The starting design is an 86-residue minibinder that lays one strand along an exposed strand of its target and rests a helix on the surface alongside. The target is a predicted Fe-Mo cluster-binding protein of the NifX family from Desulfuromusa.

Target sequence: MLIAIASKSGELVDQHFGQAEMFRIYDYKKDNPQQISAVSVNKFSDETPGHSFSEQRFSQVVAALQGCRAVAVSQIGEIPEQQLILSGIQPVKTQATIVEALKLAHDSVCTGKCQGGSVPGGCPHQ

Starting design: MKFVFEKGNIRVEVEERYPYLVVNIIYRDEEGGENYVEYTIKRKNSRRARRRFIRRLRRYLRDYLGFSLPDLVRLLFEVRRRLRAQ

Structure prediction before any mutation:
């Protein structure tokens, strides 16, 4: 499963969704998650980007993240969060290490897959 | 060696920057903003990582930027070739 991480440091989830310049793309495997690629999305204009998302930037970022099941960010507004869910990308808000964020994101997606199951503690992925 | 694709207001550059292959998509939108989308992958990659990278890049070019099938074939051939040449 592909998981996008908003990280400039390469160690922590440290970027707000609306301000993230780079997303690191991880192929999450239970015991050996690896960064396989990255994508950055930047726009240069006279307009000042605020914390609130423009619809254009949001659609551009979502298009760049297609194929990922989740995205981990340090912060995200309610509207972009809901729109990510509608686009099939699970948002995860955390400031943890990338390793911890990947597990959290995977478990969040897996819990959604097992909504019809009665497995306590989440989805067994084997 | 850098490969350059230009059509209309869109430019795509494919180049090797050790230890990465970099695909830069540069275009001017209707608001006059200059957009830079950069896809990066390690030159040493698994077949799985390569396939996932190509699929994501293809979706962006086709679905978001409206590339035609012939343009996609030409551009992605150059990307695949460079990813395998390592």
């Amino acid at each position: 499963m592909l998981i996008a991480i908003a990280s400039k440091s390469g160690e922590l989830v440290d970027q707000h969704f609306g301000q993230a310049e780079m997303f690191r793309i991880y192929d999450y495997k239970k015991d050996n998650p690896q960064q396989i690629s990255a994508v950055s999305v930047n726009k240069f204009s006279d307009e000042t980007p605020g914390h609130s998302f423009s619809e254009q930037r949001f659609s551009q970022v979502v298009a760049a993240l297609q194929g990922c099941r989740a995205v981990a960010v340090s912060q995200i507004g309610e509207i972009p969060e809901q729109q990510l869910i509608l686009s099939g990308i699970q948002p995860v808000k955390t400031q943890a290490t990338i390793v911890e964020a990947l597990k959290l994101a995977h478990d969040s997606v897996c819990t959604g897959k097992c909504q019809g199951g009665s497995v306590p503690g989440g989805c067994p992925h084997q | 060696m850098k490969f350059v694709f230009e059509k209309g207001n869109i430019r795509v550059e494919v180049e090797e920057r050790y230890p990465y292959l970099v695909v830069n998509i540069i275009y001017r939108d209707e608001e006059g903003g200059e957009n830079y989308v950069e896809y990066t992958i390690k030159r040493k990659n698994s077949r799985r990582a390569r396939r996932r990278f190509i699929r994501r890049l293809r979706r962006y070019l086709r679905d978001y930027l409206g590339f035609s099938l012939p343009d996609l074939v030409r551009l992605l051939f150059e990307v695949r070739r460079r990813l395998r040449a390592q």

The binder's Glu34, Tyr36, Glu38 and Thr40 pair backbone to backbone with the target's Phe44, Asn42, Ser40 and Ala38. Its Asp29 and Glu31 form salt bridges with target Lys43, while its Tyr27 and Asn35 hydrogen bond to target Gln60. The binder helix runs from the target's Leu2 and Ile36 across to its Ala63 and Ala64. Every structure and outcome here is computed, so even a plausible effect on binding remains a prediction. Substitutions are always in the binder, and each step is compared with the working design, the best so far.

The first step, E38V/Y39Q/Y64W, ranks far worse. Originally, binder Glu38 pairs with target Ser40, Tyr39 leans on target Val39, and Tyr64 covers the target's Ser59, Gln60 and Ala63. The variant cannot be placed on the target with confidence, so there are no new contacts to read and no single substitution to blame.

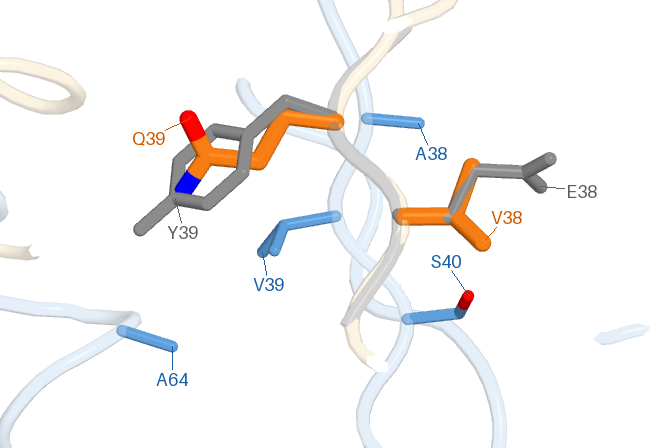
E38V and Y39Q overlaid on the earlier pose, with old side chains gray, new ones orange, and target Ala38, Val39, Ser40 and Ala64 blue. Throughout, dashed lines are the polar contacts of just the one model drawn; the description keeps to bonds found in a majority of the models.

Y27A/I41F/R52A scores below the starting design. Alanine on the binder's third strand gives up Tyr27's hydrogen bond to target Gln60, and in the helix Ala52 hardly reaches the target's Leu2 and Ile36. Binder Phe41 stays as peripheral as the isoleucine was. The binder's Glu31 salt bridge and Asn35 hydrogen bond also go, so thinner contact at several sites is the likely cost.

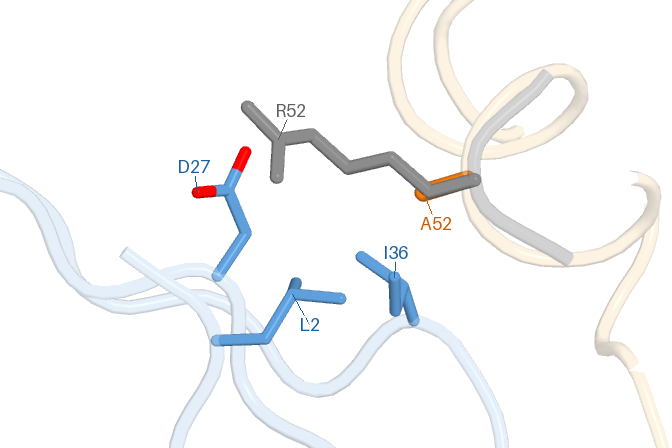
R52A beside target Leu2, Asp27 and Ile36.

R52I on its own ranks better and becomes the working design. Isoleucine sits against target Leu2 and Ile36 just as arginine did, and binder Arg56 gains a hydrogen bond to the backbone of target Gln66. This greasy patch probably prefers a side chain that covers it without bringing a charge along.

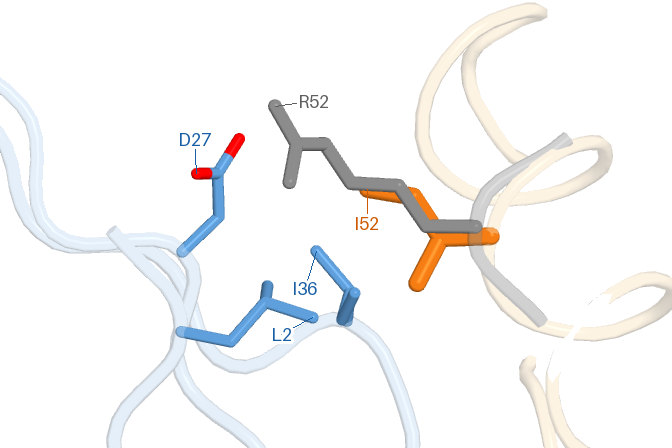
R52I with target Leu2, Asp27 and Ile36.

With Y27Q, the ranking stays about level. Glutamine only grazes target Gln60, which loses its hydrogen bonds from binder positions 27 and 35, and the new bond to target Gln66 goes too. Fresh packing of binder Ile41 on target Ser37 and binder Arg59 on target Gln66 may compensate. Tyr27 stays.

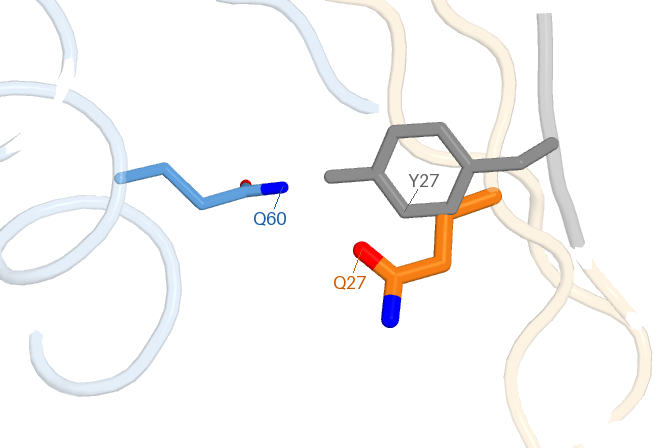
Y27Q next to target Gln60.

E31D/Y39F/R56Y scores far below the working design. In the binder loop, the shorter Asp31 loses the salt bridge to target Lys43. Binder Phe39 adds target Ala64 to its Val39 contact. Tyr56 spreads over the target's Ile25 and Leu65 to Gly67, keeping the backbone hydrogen bond to Gln66 but not the one to Ala64. The lost polar contacts may matter, though they hardly explain so large a drop.

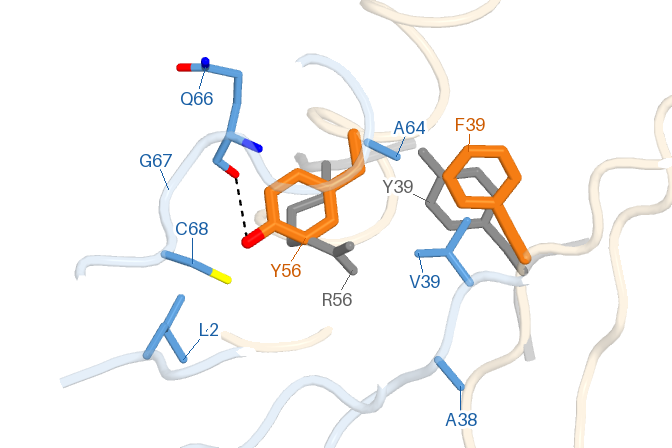
R56Y and Y39F among target Leu2, Val39, Ala64 and Gln66.

Y27E/E31F/N35H makes no real difference and is set aside. Binder Glu27 loses the hydrogen bond to target Gln60, and Phe31 trades the Lys43 salt bridge for contact with target His51. On the pairing strand, binder His35 hydrogen bonds to both Gln56 and Gln60 of the target, possibly offsetting those losses. The salt bridge from position 31 is evidently dispensable in this setting.

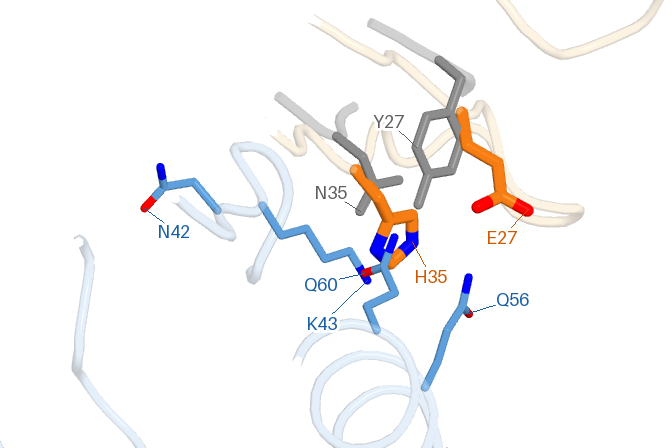
N35H and Y27E near target Lys43, Gln56 and Gln60.

The next step, Y39R/A49P/R56K, ranks far worse. Binder Arg39 still lies on target Val39 and adds a hydrogen bond to the target's Ala64 backbone. Lys56 keeps its bond to target Gln66 but lets go of Ile25 and Ala64, while Pro49 touches target Ile36 as alanine did. A charge on a nonpolar surface and a proline in the helix are both plausible liabilities, and this step cannot separate them.

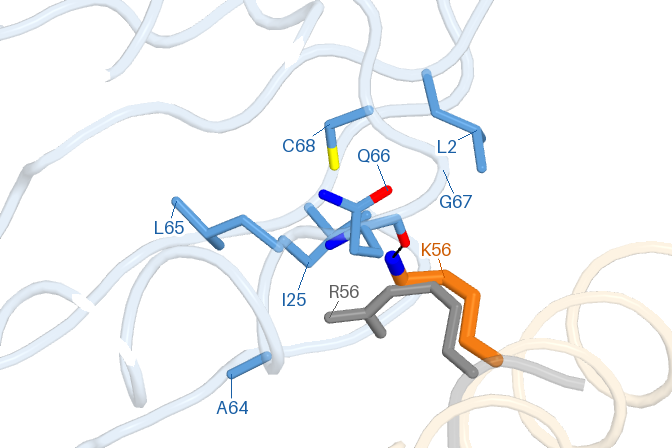
R56K with target Ile25, Ala64, Leu65 and Gln66.

Y39F alone scores about the same as the working design, which keeps its tyrosine. Either ring rests on target Val39, so the hydroxyl seems unimportant. This also suggests that the large drop with E31D/Y39F/R56Y involves its other substitutions.

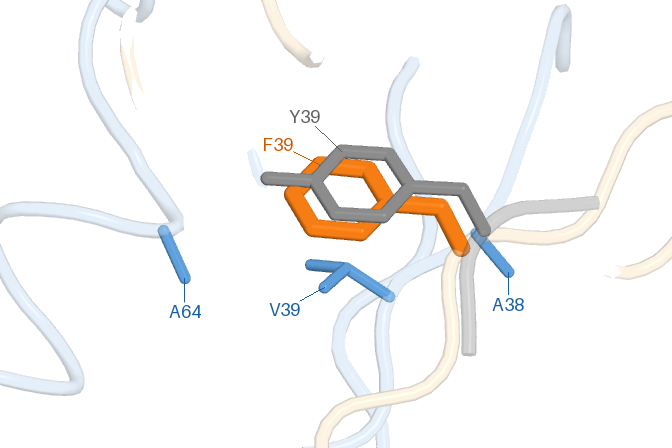
Y39F against target Ala38, Val39 and Ala64.

Y36F/A49K/Y64W also comes out even and is not kept. Binder Phe36 preserves the pairing with target Asn42 and touches Phe44. Lys49 stays on target Ile36 and adds hydrogen bonds to the target's Gln34 and Gln35 backbone, though binder Arg56 loses its bond to target Gln66. Trp64 covers the same three target residues as tyrosine, making it a less likely culprit in the first step.

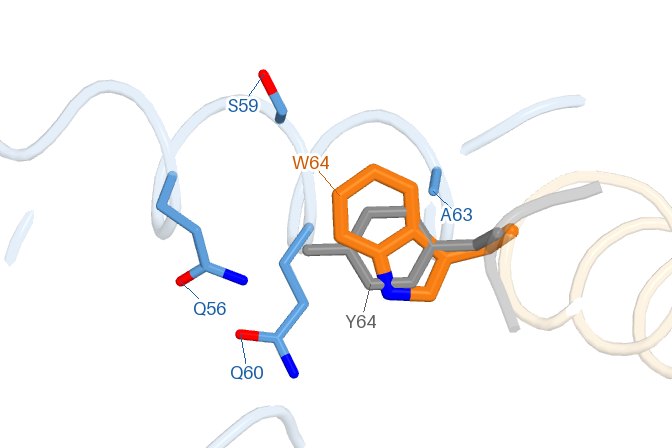
Y64W over target Gln56, Ser59, Gln60 and Ala63.

After F53L the ranking is again essentially unchanged. The smaller helix residue no longer holds the phenylalanine's contact with target Ser37, and binder Arg56 hydrogen bonds to that serine in place of target Gln66. The ring looks nonessential, but with nothing gained it stays.

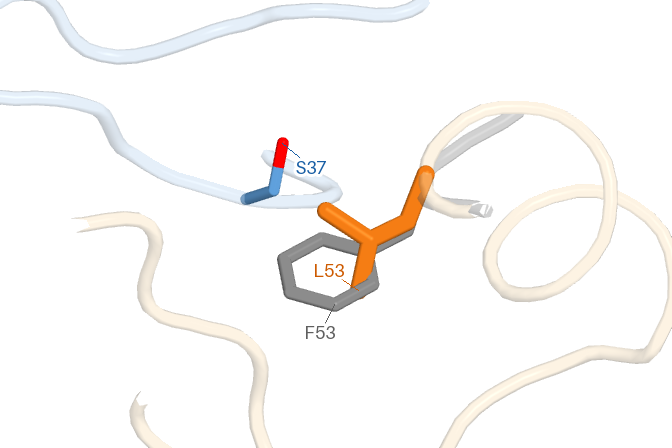
F53L near target Ser37.

Y36R/R56Q/Y60F ranks level with the working design and is dropped. Binder Arg36 still pairs with target Asn42, as expected for a backbone interaction. The binder's new Gln56 holds only the hydrogen bond to target Gln66, and its Phe60 covers target Ala63 and Ala64 as tyrosine did. Lysine at 56 had similarly reduced contacts, so that reduction alone is unlikely to explain the earlier large drop.

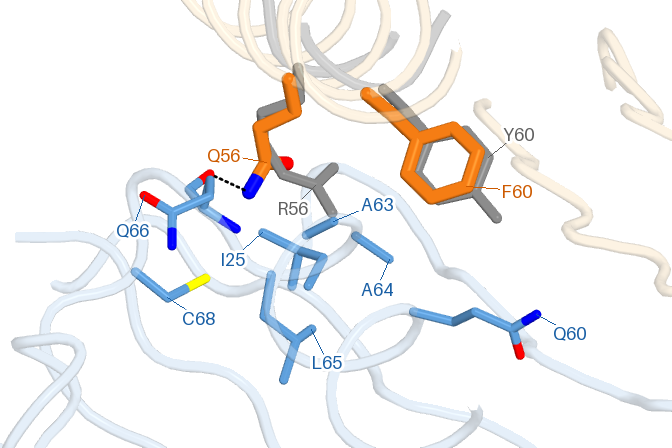
R56Q and Y60F with target Ile25, Ala63, Ala64 and Gln66.

E38D scores neither above nor below the working design, so Glu38 remains. The hydrogen bond to target Ser40 runs between backbones, which is presumably why shortening the side chain changes little.

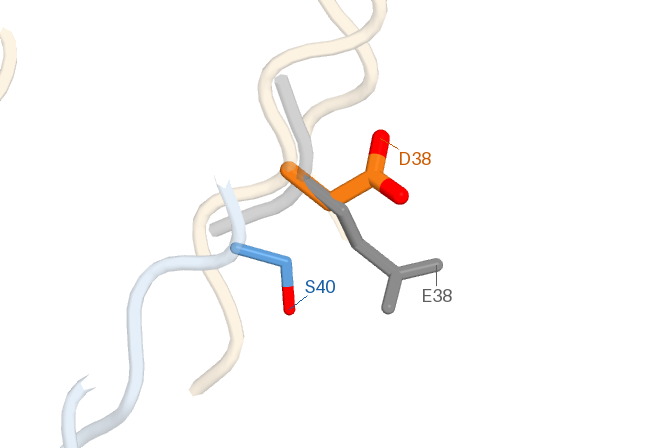
E38D opposite target Ser40.

E31A/N35G/R48Y ranks worse. Binder Ala31 makes no lasting contact, and Gly35 has no side chain to offer target Lys43 or Gln60. Tyr48 lies on target Asp27 and Ile36 but cannot form arginine's salt bridge to Asp27. Binder Asp29 also lets go of target Lys43. Losing all three salt bridges probably outweighs the added packing, and glycine may loosen the strand.

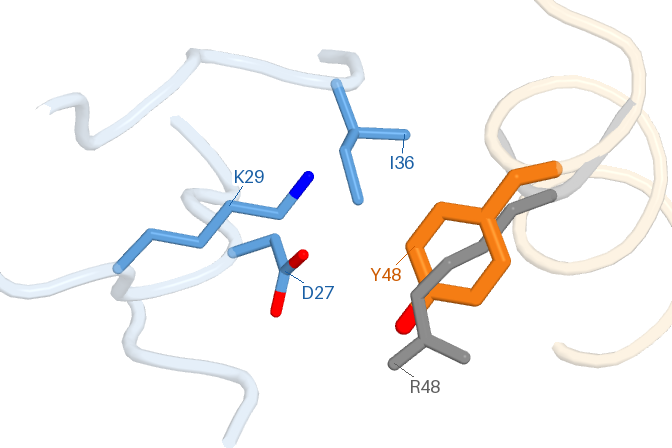
R48Y beside target Asp27, Lys29 and Ile36.

Y39F/R56M/Y60F leaves the ranking about where it was and is not adopted. Both binder phenylalanines keep the tyrosines' packing, with Phe39 also reaching target Ala64. Met56 exchanges arginine's backbone hydrogen bonds for nonpolar contact with target Ile25 and Leu65, apparently a fair trade.

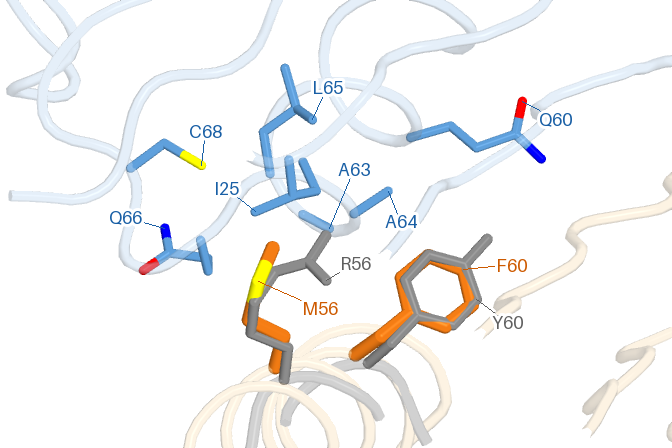
R56M and Y60F among target Ile25, Ala63, Ala64 and Leu65.

M1G/R59A/Y60F scores above the working design and replaces it. Binder position 1 has no steady contact before or after. Ala59 settles against target Gln66, which arginine only brushed, and Phe60 stays on target Ala63 and Ala64. Binder Asp29 and Arg48 gain packing on target Gln56 and Asp27, respectively. Removing a long, charged side chain may let the helix sit more snugly, but none of the three is tested alone.

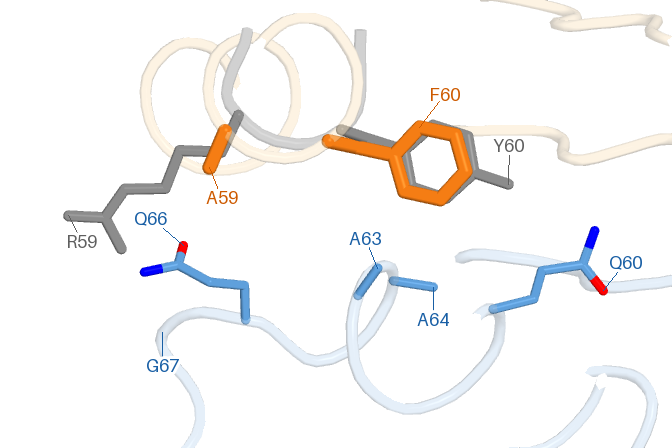
Y60F and R59A with target Ala63, Ala64, Gln66 and Gly67.

Y27M/E34N/F60Q ranks worse. Binder Met27 cannot replace the tyrosine's hydrogen bond to target Gln60, and the one from binder Asn35 disappears too. Binder Asn34 keeps the pairing with target Phe44. Glutamine at binder position 60 still touches target Ala63 but swaps packing on Ala64 for a hydrogen bond to its backbone. Those alanines may prefer a ring, although the other substitutions could contribute.

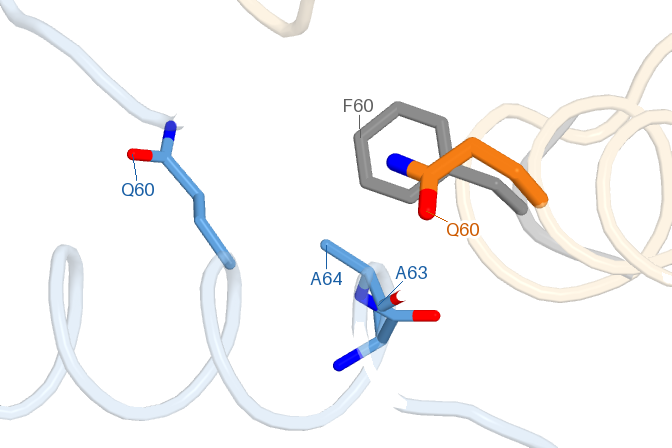
F60Q against target Gln60, Ala63 and Ala64.

The best design overall carries M1G/R52I/R59A/Y60F. It ranks far better than the start, and its interface is predicted with confidence.

Final design: GKFVFEKGNIRVEVEERYPYLVVNIIYRDEEGGENYVEYTIKRKNSRRARRIFIRRLRAFLRDYLGFSLPDLVRLLFEVRRRLRAQ

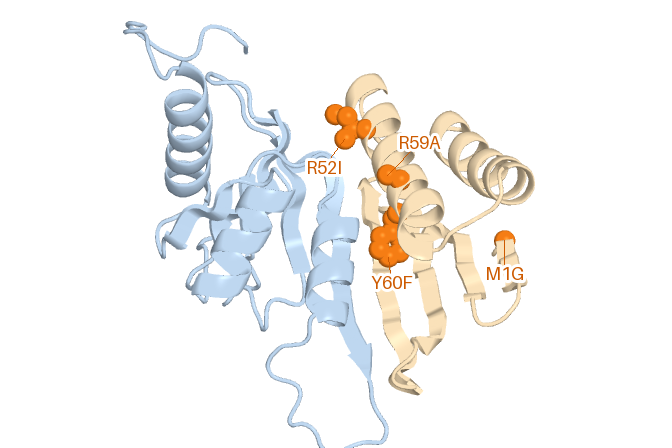
The final complex, with the target pale blue, the binder pale orange and the changed side chains as orange spheres.

For this target, the predictions favor a binder strand paired with target Ala38 to Phe44, with some side-chain freedom at binder positions 36 and 38. In the helix they favor isoleucine at 52 against target Leu2 and Ile36, the only gain traced to one substitution. Aromatic rings suit binder position 39 over target Val39, and 60 and 64 around target Ala63. Alanine at 59 belongs to an improved combination, and 56 accommodates arginine, glutamine or methionine in the combinations tried.

They also favor keeping an acidic partner for target Lys43, a hydrogen-bonding side chain at binder position 35 for target Gln60, and arginine at 48 for target Asp27. Avoid stripping several of these polar contacts at once. Polar replacements for the rings at 39 or 60, tyrosine or lysine at 56, and proline in the helix also deserve caution, though each appears only within a combination that ranks lower.